# Fitting a nanobody to a DUF4258 protein

The surface this nanobody covers is rich in glutamate, spanning a helix, neighbouring strands and loops. It belongs to our target, a bacterial DUF4258 domain-containing protein. However plausible, the structures and binding effects described here are computed predictions, not measurements.

Target: MIEYEFSEHAYDMLRERNIQEAWVELALEDPEKKQPKDDGMLHYIRSIEQHGGRYLRVVVNPDARPQRIVTVFFDRRVRRPQ

Starting binder: QVQLQESGGGLVQAGGSLRLSCVASGRDSSIYRVVWFRQAPGKERKFVAAIVGDSTAYAESVKGRFTISRDNAKNTVHLQMNSLKPEDTAVYYCHSSDGEYRERYWGKGTQVTVSS

Co-folded model of the target and the binder:
């Protein structure tokens, strides 16, 4: 079980972008895609049926303890995997 | 200091129902964020359902059959499990955290066994 914490920026993005915390939990625990990036961050991508099937991207610093959620947003460039 | 106690597990026939409870106790205990996980023998712990504030989310395998809810007066989160299948057999754990204080707590688990 991986432990996570939100950065202050990530909490601000939840409020600003009207993202529900349970959707972040879903993305972290049942992702459709998990992408390591060159900057050392790990991106979790999950469609949110309660929000029109839009794709939520959760950006995590996996080297922090607990792991740190850096930012969250709906990514309009993501298409459903084939 | 903070303790989580799961209850409501047991043996039930396929198609039946069970209601799990996760009661938080202790000073400054919180049920703002509660997640249910389950672990079948020999498998990794898997997400089942979450309630965070007023929002809920469910794993695809339980959607439409399980309902998570909060009773603030009793400091309790429930997982209503309907239309149970043998695949739902597992130890169910609740996990609680307070986002501002980042305190994280686990229950000891409750066994759910669904017979065919």

Numbering is sequential along each chain. Each candidate is made from, and compared with, the reference: the best design so far.

## Y58W

Q: The binder's Tyr58, in CDR2, grazes target Leu26. Is Y58W predicted to bind better, worse or the same?

A: Better, and it becomes the reference. Trp58 rests against target Gln50, perhaps thanks to its broader ring, while binder His95 gains contact with target Met1.

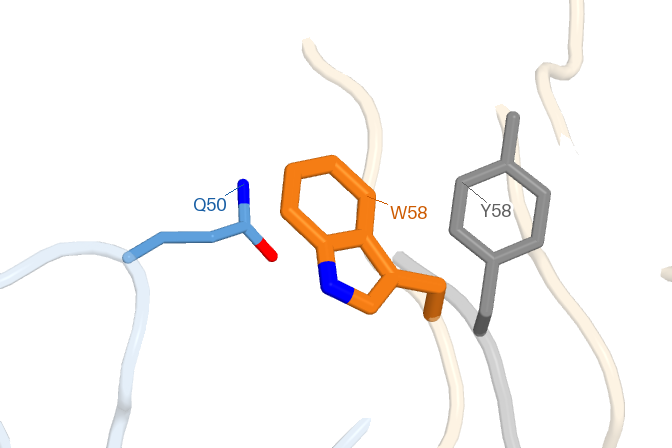
Y58W beside target Gln50, with the old side chain gray, the new one orange and the target's residues blue. In every panel, a dashed line is a polar contact in that particular model; only those that persist from model to model count as bonds in the text.

## A50I/A57G/R104S

Q: In CDR2, Ala50 touches target Glu25, and Ala57 touches target Ala22 and Leu26. CDR3's Arg104 salt-bridges target Glu3. Would you categorise A50I/A57G/R104S as enhancing, reducing or preserving predicted affinity?

A: Sharply reducing, with no reliable binding pose. Crowding at 50, lost packing at 57 and the missing charge could each contribute.

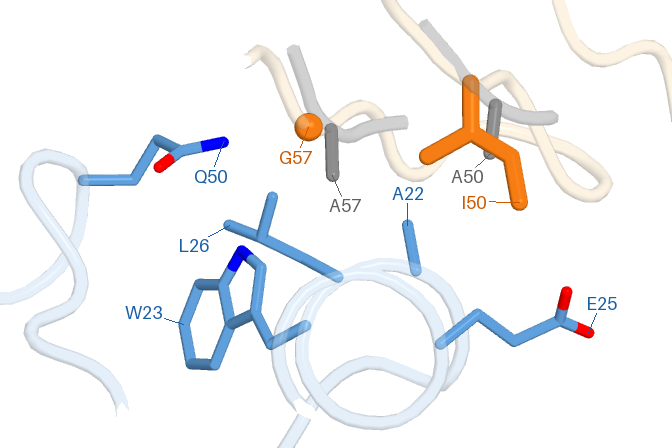
A57G and A50I near target Ala22, Glu25 and Leu26.

## V52I

Q: CDR2's Val52 lies against target Glu21 and Ala22. Is V52I a gain, a loss or neutral for predicted binding?

A: A large gain, and the new reference. Ile52 keeps both contacts and reaches target Glu25, suggesting that its extra carbon fills space along the helix. The gain comes although binder Arg104 loses its salt bridge.

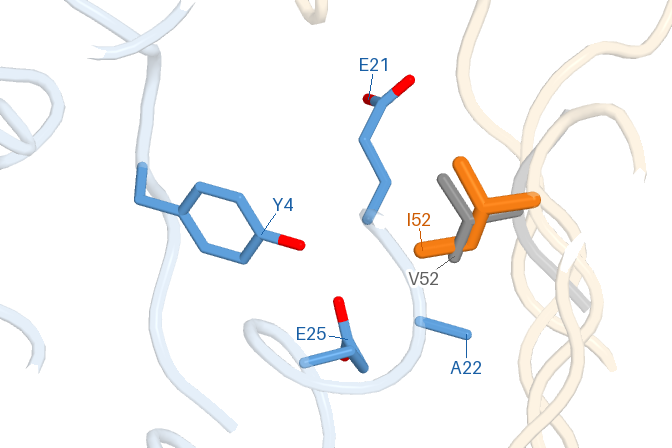
V52I beside target Glu21, Ala22 and Glu25.

## Y101R

Q: CDR3's Tyr101 nestles against target Tyr4 and Phe6 and hydrogen-bonds to Glu21. How does Y101R alter the modelled interaction?

A: It is greatly diminished. Arg101 finds no lasting partner, binder Tyr32 loses packing with target Glu21, and binder Arg104 loses its hydrogen bond to target Tyr4's backbone. Here, charge apparently cannot replace the ring's fit.

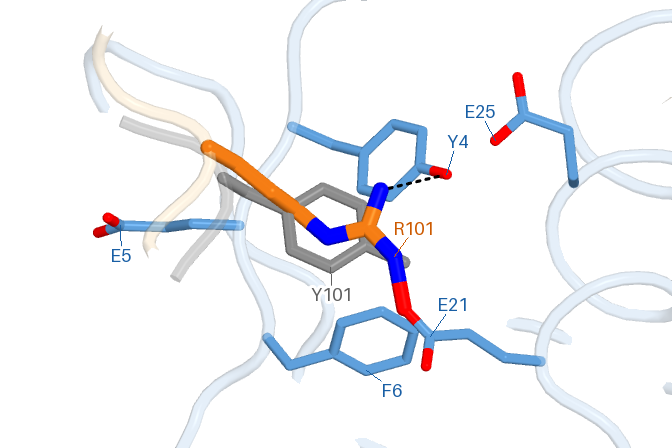
Y101R near target Tyr4, Phe6 and Glu21.

## S30I/I52R/W58Y

Q: CDR1's Ser30 has no consistent contact, Ile52 covers the target helix, and Trp58 meets target Gln50. Is S30I/I52R/W58Y expected to bind better, worse or the same?

A: Far worse, and no convincing pose emerges. Arginine may be too long for position 52 despite the nearby acids, but its effect is not isolated.

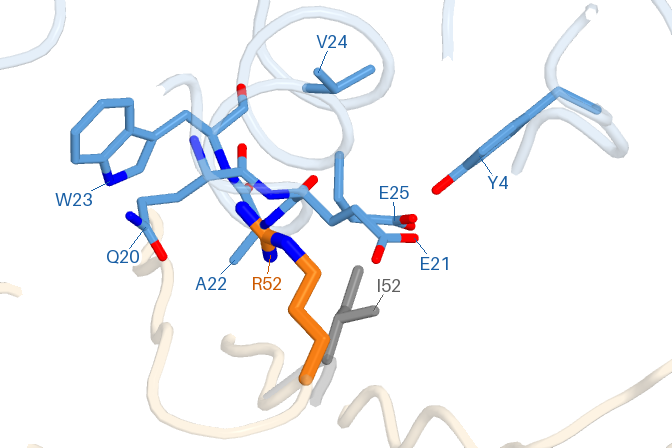
I52R, laid onto the earlier design's pose, near target Glu21, Ala22 and Glu25.

## S30D/Y101R/R104F

Q: Binder Ser30 lacks a regular partner, while Tyr101 contacts target Tyr4, Phe6 and Glu21. Binder Arg104 touches target Glu3 and bonds to Tyr4's backbone. Does S30D/Y101R/R104F enhance, reduce or preserve computed affinity?

A: It enhances it, and all three replacements enter the reference. Arg101 now salt-bridges target Glu21, hydrogen-bonds to Tyr4 and lies along Tyr4 and Glu5. Phe104 covers target Glu3 and Pro66, while Asp30 remains unengaged. Since Y101R alone hurts, its companions probably help CDR3 sit differently.

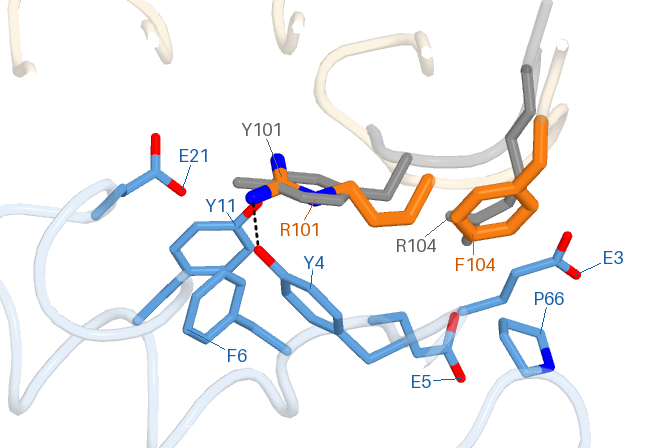
Y101R and R104F with target Glu3, Tyr4, Glu5, Glu21 and Pro66.

## F104N

Q: Binder Phe104 leans on target Glu3 and Pro66. Would you label F104N a gain, a loss or neutral for predicted binding?

A: A large loss. Asn104 touches and hydrogen-bonds to target Glu3 but gives up Pro66, and binder Tyr32 and Arg101 also lose packing. A small polar group seems a poor substitute for the ring's broad surface.

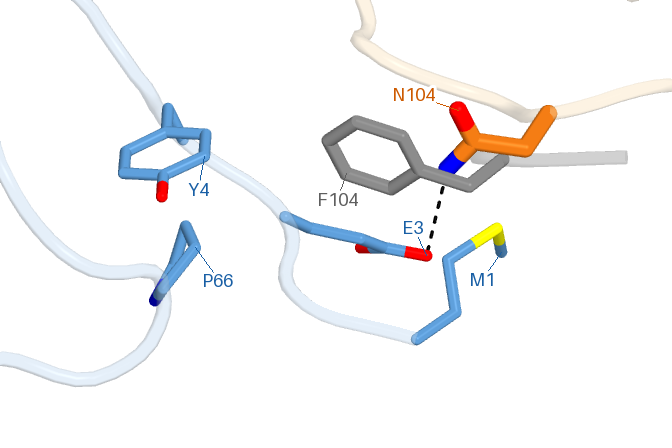
F104N near target Glu3 and Pro66.

## R33K/S55D/R101Y

Q: CDR1's Arg33 salt-bridges target Glu25. CDR2's Ser55 touches target Gln20 and hydrogen-bonds to Ala22's backbone, and binder Arg101 engages target Tyr4, Glu5 and Glu21. How does R33K/S55D/R101Y alter the computed interaction?

A: It is much diminished. Lys33 pairs with target Glu21 and Glu25, but Asp55 loses the backbone bond, Tyr101 makes no stable contact, and binder Tyr32 and Ala50 lose their helix contacts. The extra salt bridge apparently cannot compensate.

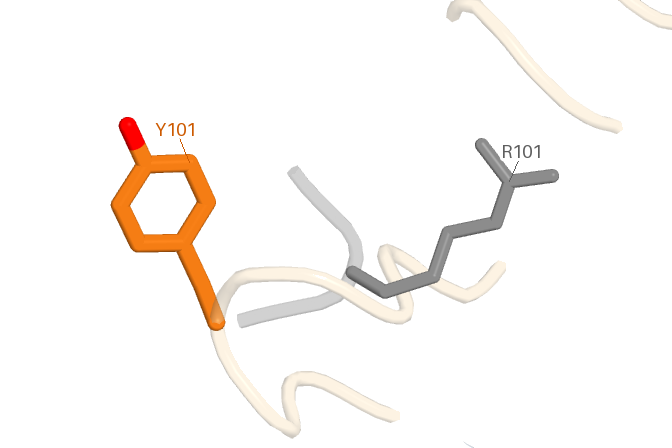
R101Y, with the old binder laid onto the new pose and no target residue close enough to draw.

## T56V

Q: CDR2's Thr56 hydrogen-bonds through its backbone to target Gln50. Is T56V predicted to bind better, worse or the same?

A: About the same, so the reference keeps threonine. Val56 makes the same bond, which likely explains why the side-chain hydroxyl is dispensable.

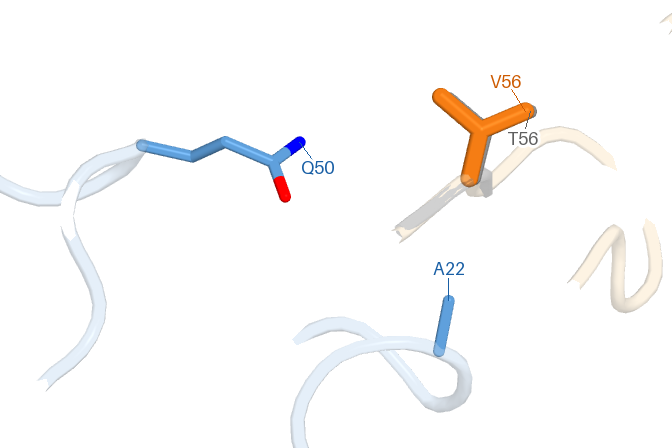
T56V near target Ala22 and Gln50.

## R33W/S55K/F104K

Q: Binder Arg33 pairs with target Glu25, Ser55 meets target Gln20 and Ala22, and Phe104 covers target Glu3 and Pro66. Is R33W/S55K/F104K modelled as affinity-enhancing, reducing or neutral?

A: Strongly reducing, with no dependable pose. Lysines might seem suited to an acidic surface, but giving up a salt bridge, a small hydrogen-bonding group and a ring probably outweighs any attraction.

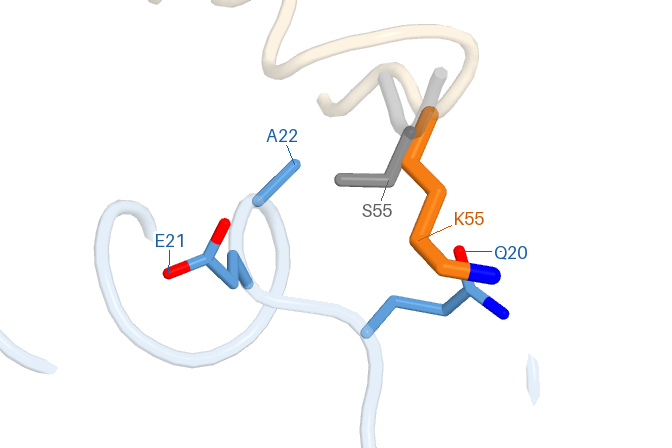
S55K, laid onto the earlier design's pose, near target Gln20, Glu21 and Ala22.

## W58Y

Q: Binder Trp58 rests on target Gln50. Is W58Y a gain, a loss or neutral for computed binding?

A: Roughly neutral, and tryptophan stays. Tyr58 only brushes target Leu26, and binder Thr56 loses its bond to target Gln50. Tryptophan's earlier advantage seems to depend on the surrounding sequence; the contacts do not explain why.

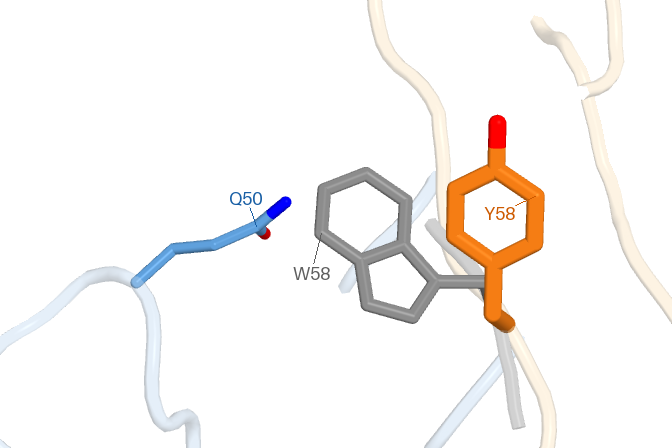
W58Y beside target Gln50.

## I52V/W58Y/E100D

Q: Binder Ile52 spans target Glu21, Ala22 and Glu25, Trp58 meets target Gln50, and CDR3's Glu100 skims target Glu5. How does I52V/W58Y/E100D alter the predicted interaction?

A: It is diminished. Val52 no longer reaches target Glu25, while Tyr58 and Asp100 make only glancing contact. The earlier single replacements point to valine as the likeliest cause.

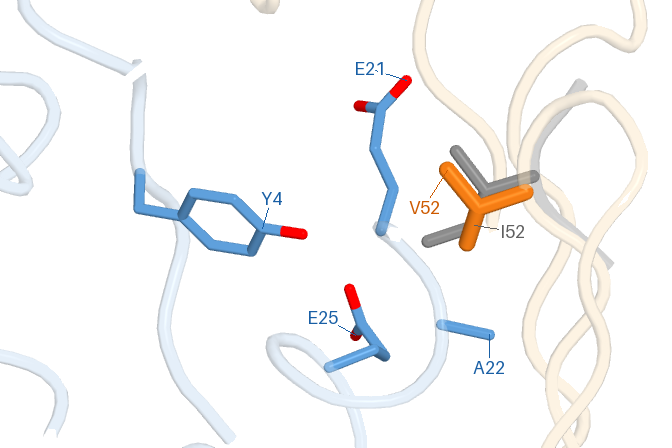
I52V near target Glu21, Ala22 and Glu25.

## I52V/T56Y/A57T

Q: In CDR2, Ile52 sits on the target helix, Thr56 bonds to target Gln50, and Ala57 touches target Ala22. Is I52V/T56Y/A57T expected to bind better, worse or the same?

A: Far worse. Tyr56 keeps the backbone bond, and Thr57 even adds contact with target Leu26 and a hydrogen bond to Gln50. Val52 loses target Glu25, but the contacts do not fully explain so large a drop.

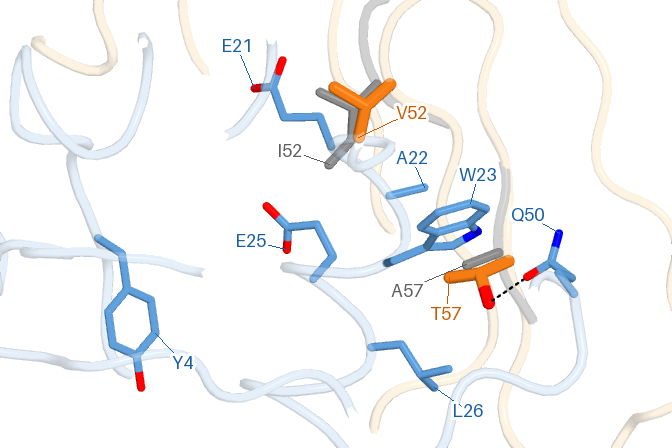
I52V and A57T with target Ala22, Glu25, Leu26 and Gln50.

## R101M

Q: Binder Arg101 lies along target Tyr4 and Glu5, hydrogen-bonding to Tyr4 and salt-bridging Glu21. Does R101M enhance, reduce or preserve predicted affinity?

A: It reduces it. Methionine retains the packing but neither polar interaction, suggesting that arginine's charged tip matters in this setting.

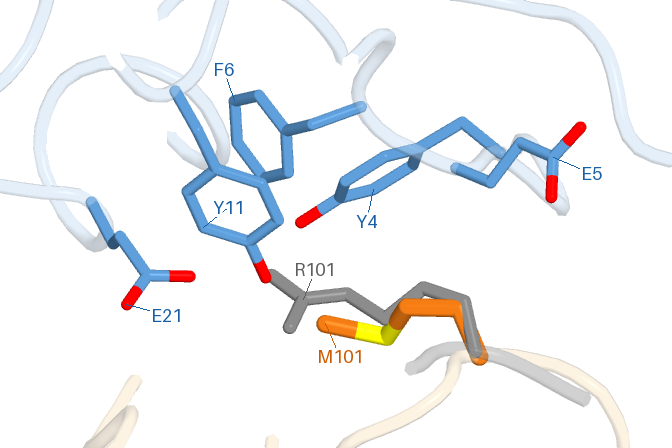
R101M near target Tyr4, Glu5 and Glu21.

## S55G/G99H/F104R

Q: Binder Ser55 contacts target Gln20 and Ala22, CDR3's Gly99 has no regular partner, and Phe104 covers target Glu3 and Pro66. Is S55G/G99H/F104R a gain, a loss or neutral for modelled binding?

A: A loss. His99 touches target Phe6 and bonds to Tyr11, Arg104 salt-bridges target Glu3 but leaves Pro66, and Gly55 loses the backbone bond. Binder Arg33 switches from target Glu25 to Glu21, which binder Tyr32 releases, while binder Glu60 reaches target Asp30 and Arg46. The interface seems to shift into a poorer fit.

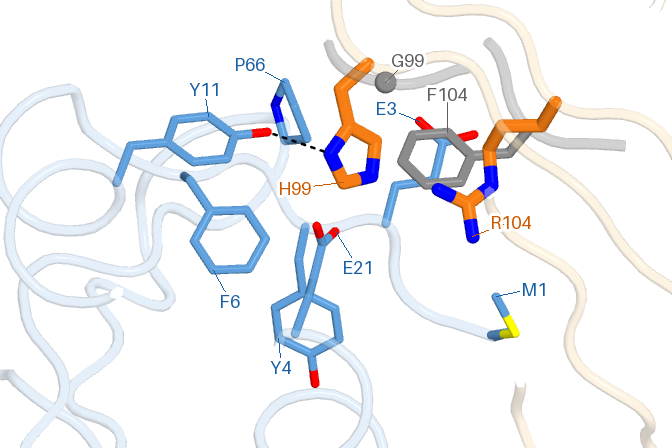
F104R and G99H with target Glu3, Phe6, Tyr11 and Pro66.

## I52R/W58Y/R101Y

Q: Binder Ile52 covers the target helix, Trp58 meets target Gln50, and Arg101 holds target Tyr4, Glu5 and Glu21. How does I52R/W58Y/R101Y alter the computed interaction?

A: It is severely diminished, and the binder cannot be placed reliably. Both candidates carrying Arg52 end this way, which casts suspicion on it, though losing Arg101 may contribute.

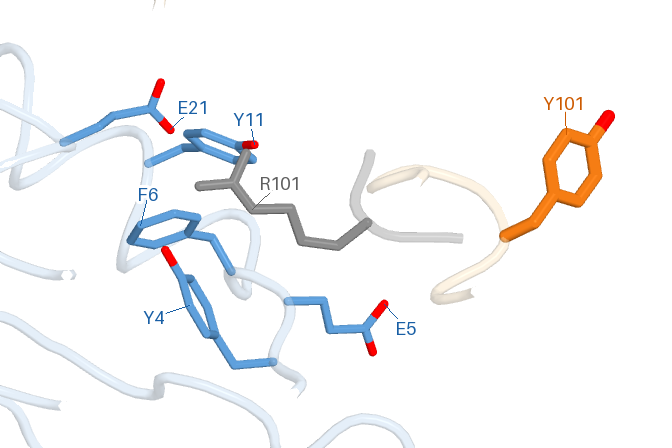
R101Y, laid onto the earlier design's pose, near target Tyr4, Glu5 and Glu21.

## I52Y

Q: Binder Ile52 fits against target Glu21, Ala22 and Glu25. Is I52Y predicted to bind better, worse or the same?

A: Far worse. Tyr52 keeps those contacts and hydrogen-bonds to target Glu25, and binder Phe47 and His95 gain contacts too. However, binder Arg101 loses target Tyr4 and Glu21, suggesting that the bulky ring displaces it.

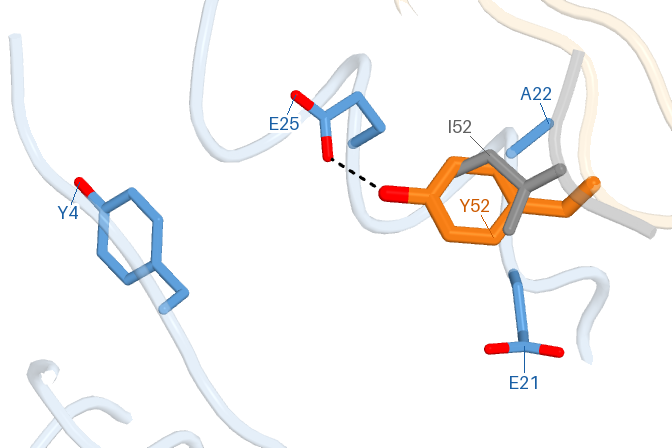
I52Y beside target Tyr4, Glu21, Ala22 and Glu25.

## The final design: S30D/V52I/Y58W/Y101R/R104F

The best design is the reference established by S30D/Y101R/R104F, predicted to bind far better than the start, with a confidently modelled interface.

Final binder: QVQLQESGGGLVQAGGSLRLSCVASGRDSDIYRVVWFRQAPGKERKFVAAIIGDSTAWAESVKGRFTISRDNAKNTVHLQMNSLKPEDTAVYYCHSSDGERREFYWGKGTQVTVSS

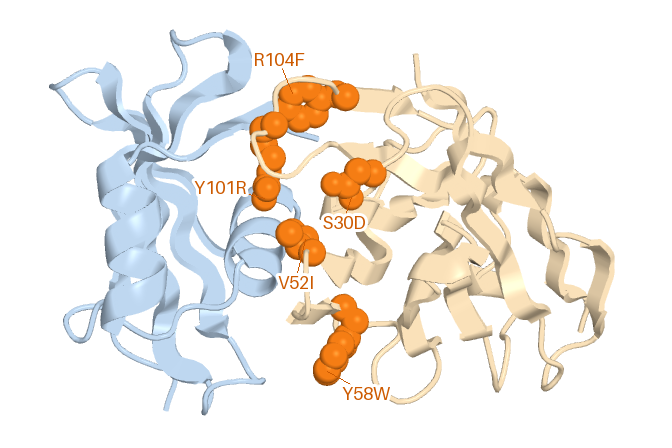
The final complex, with the target pale blue, the binder pale orange and side chains that differ from the start as orange spheres.

## What this target wants

Along the target helix, the predictions favor a medium-sized, branched hydrophobic residue at binder position 52. Isoleucine fits, whereas valine appears too short, and tyrosine and probably arginine too large. Nearby, binder Arg33 pairs with target Glu25, Tyr32 bonds to target Glu21, and small residues occupy binder positions 50, 55 and 57, though none of these is tested alone.

Across the strands, the predictions favor binder Phe104 against target Glu3 and Pro66, with binder Arg101 linking target Tyr4 and Glu21. That arginine helps alongside Asp30 and Phe104 but hurts when introduced alone. Binder position 56 accepts threonine or valine, and 58 ultimately tolerates tryptophan or tyrosine.

The predictions argue against crowding the helix, putting a small polar residue at 104, or adding positive charge simply because the target is acidic. A new hydrogen bond or salt bridge seems worth little if it costs the neighbours their fit.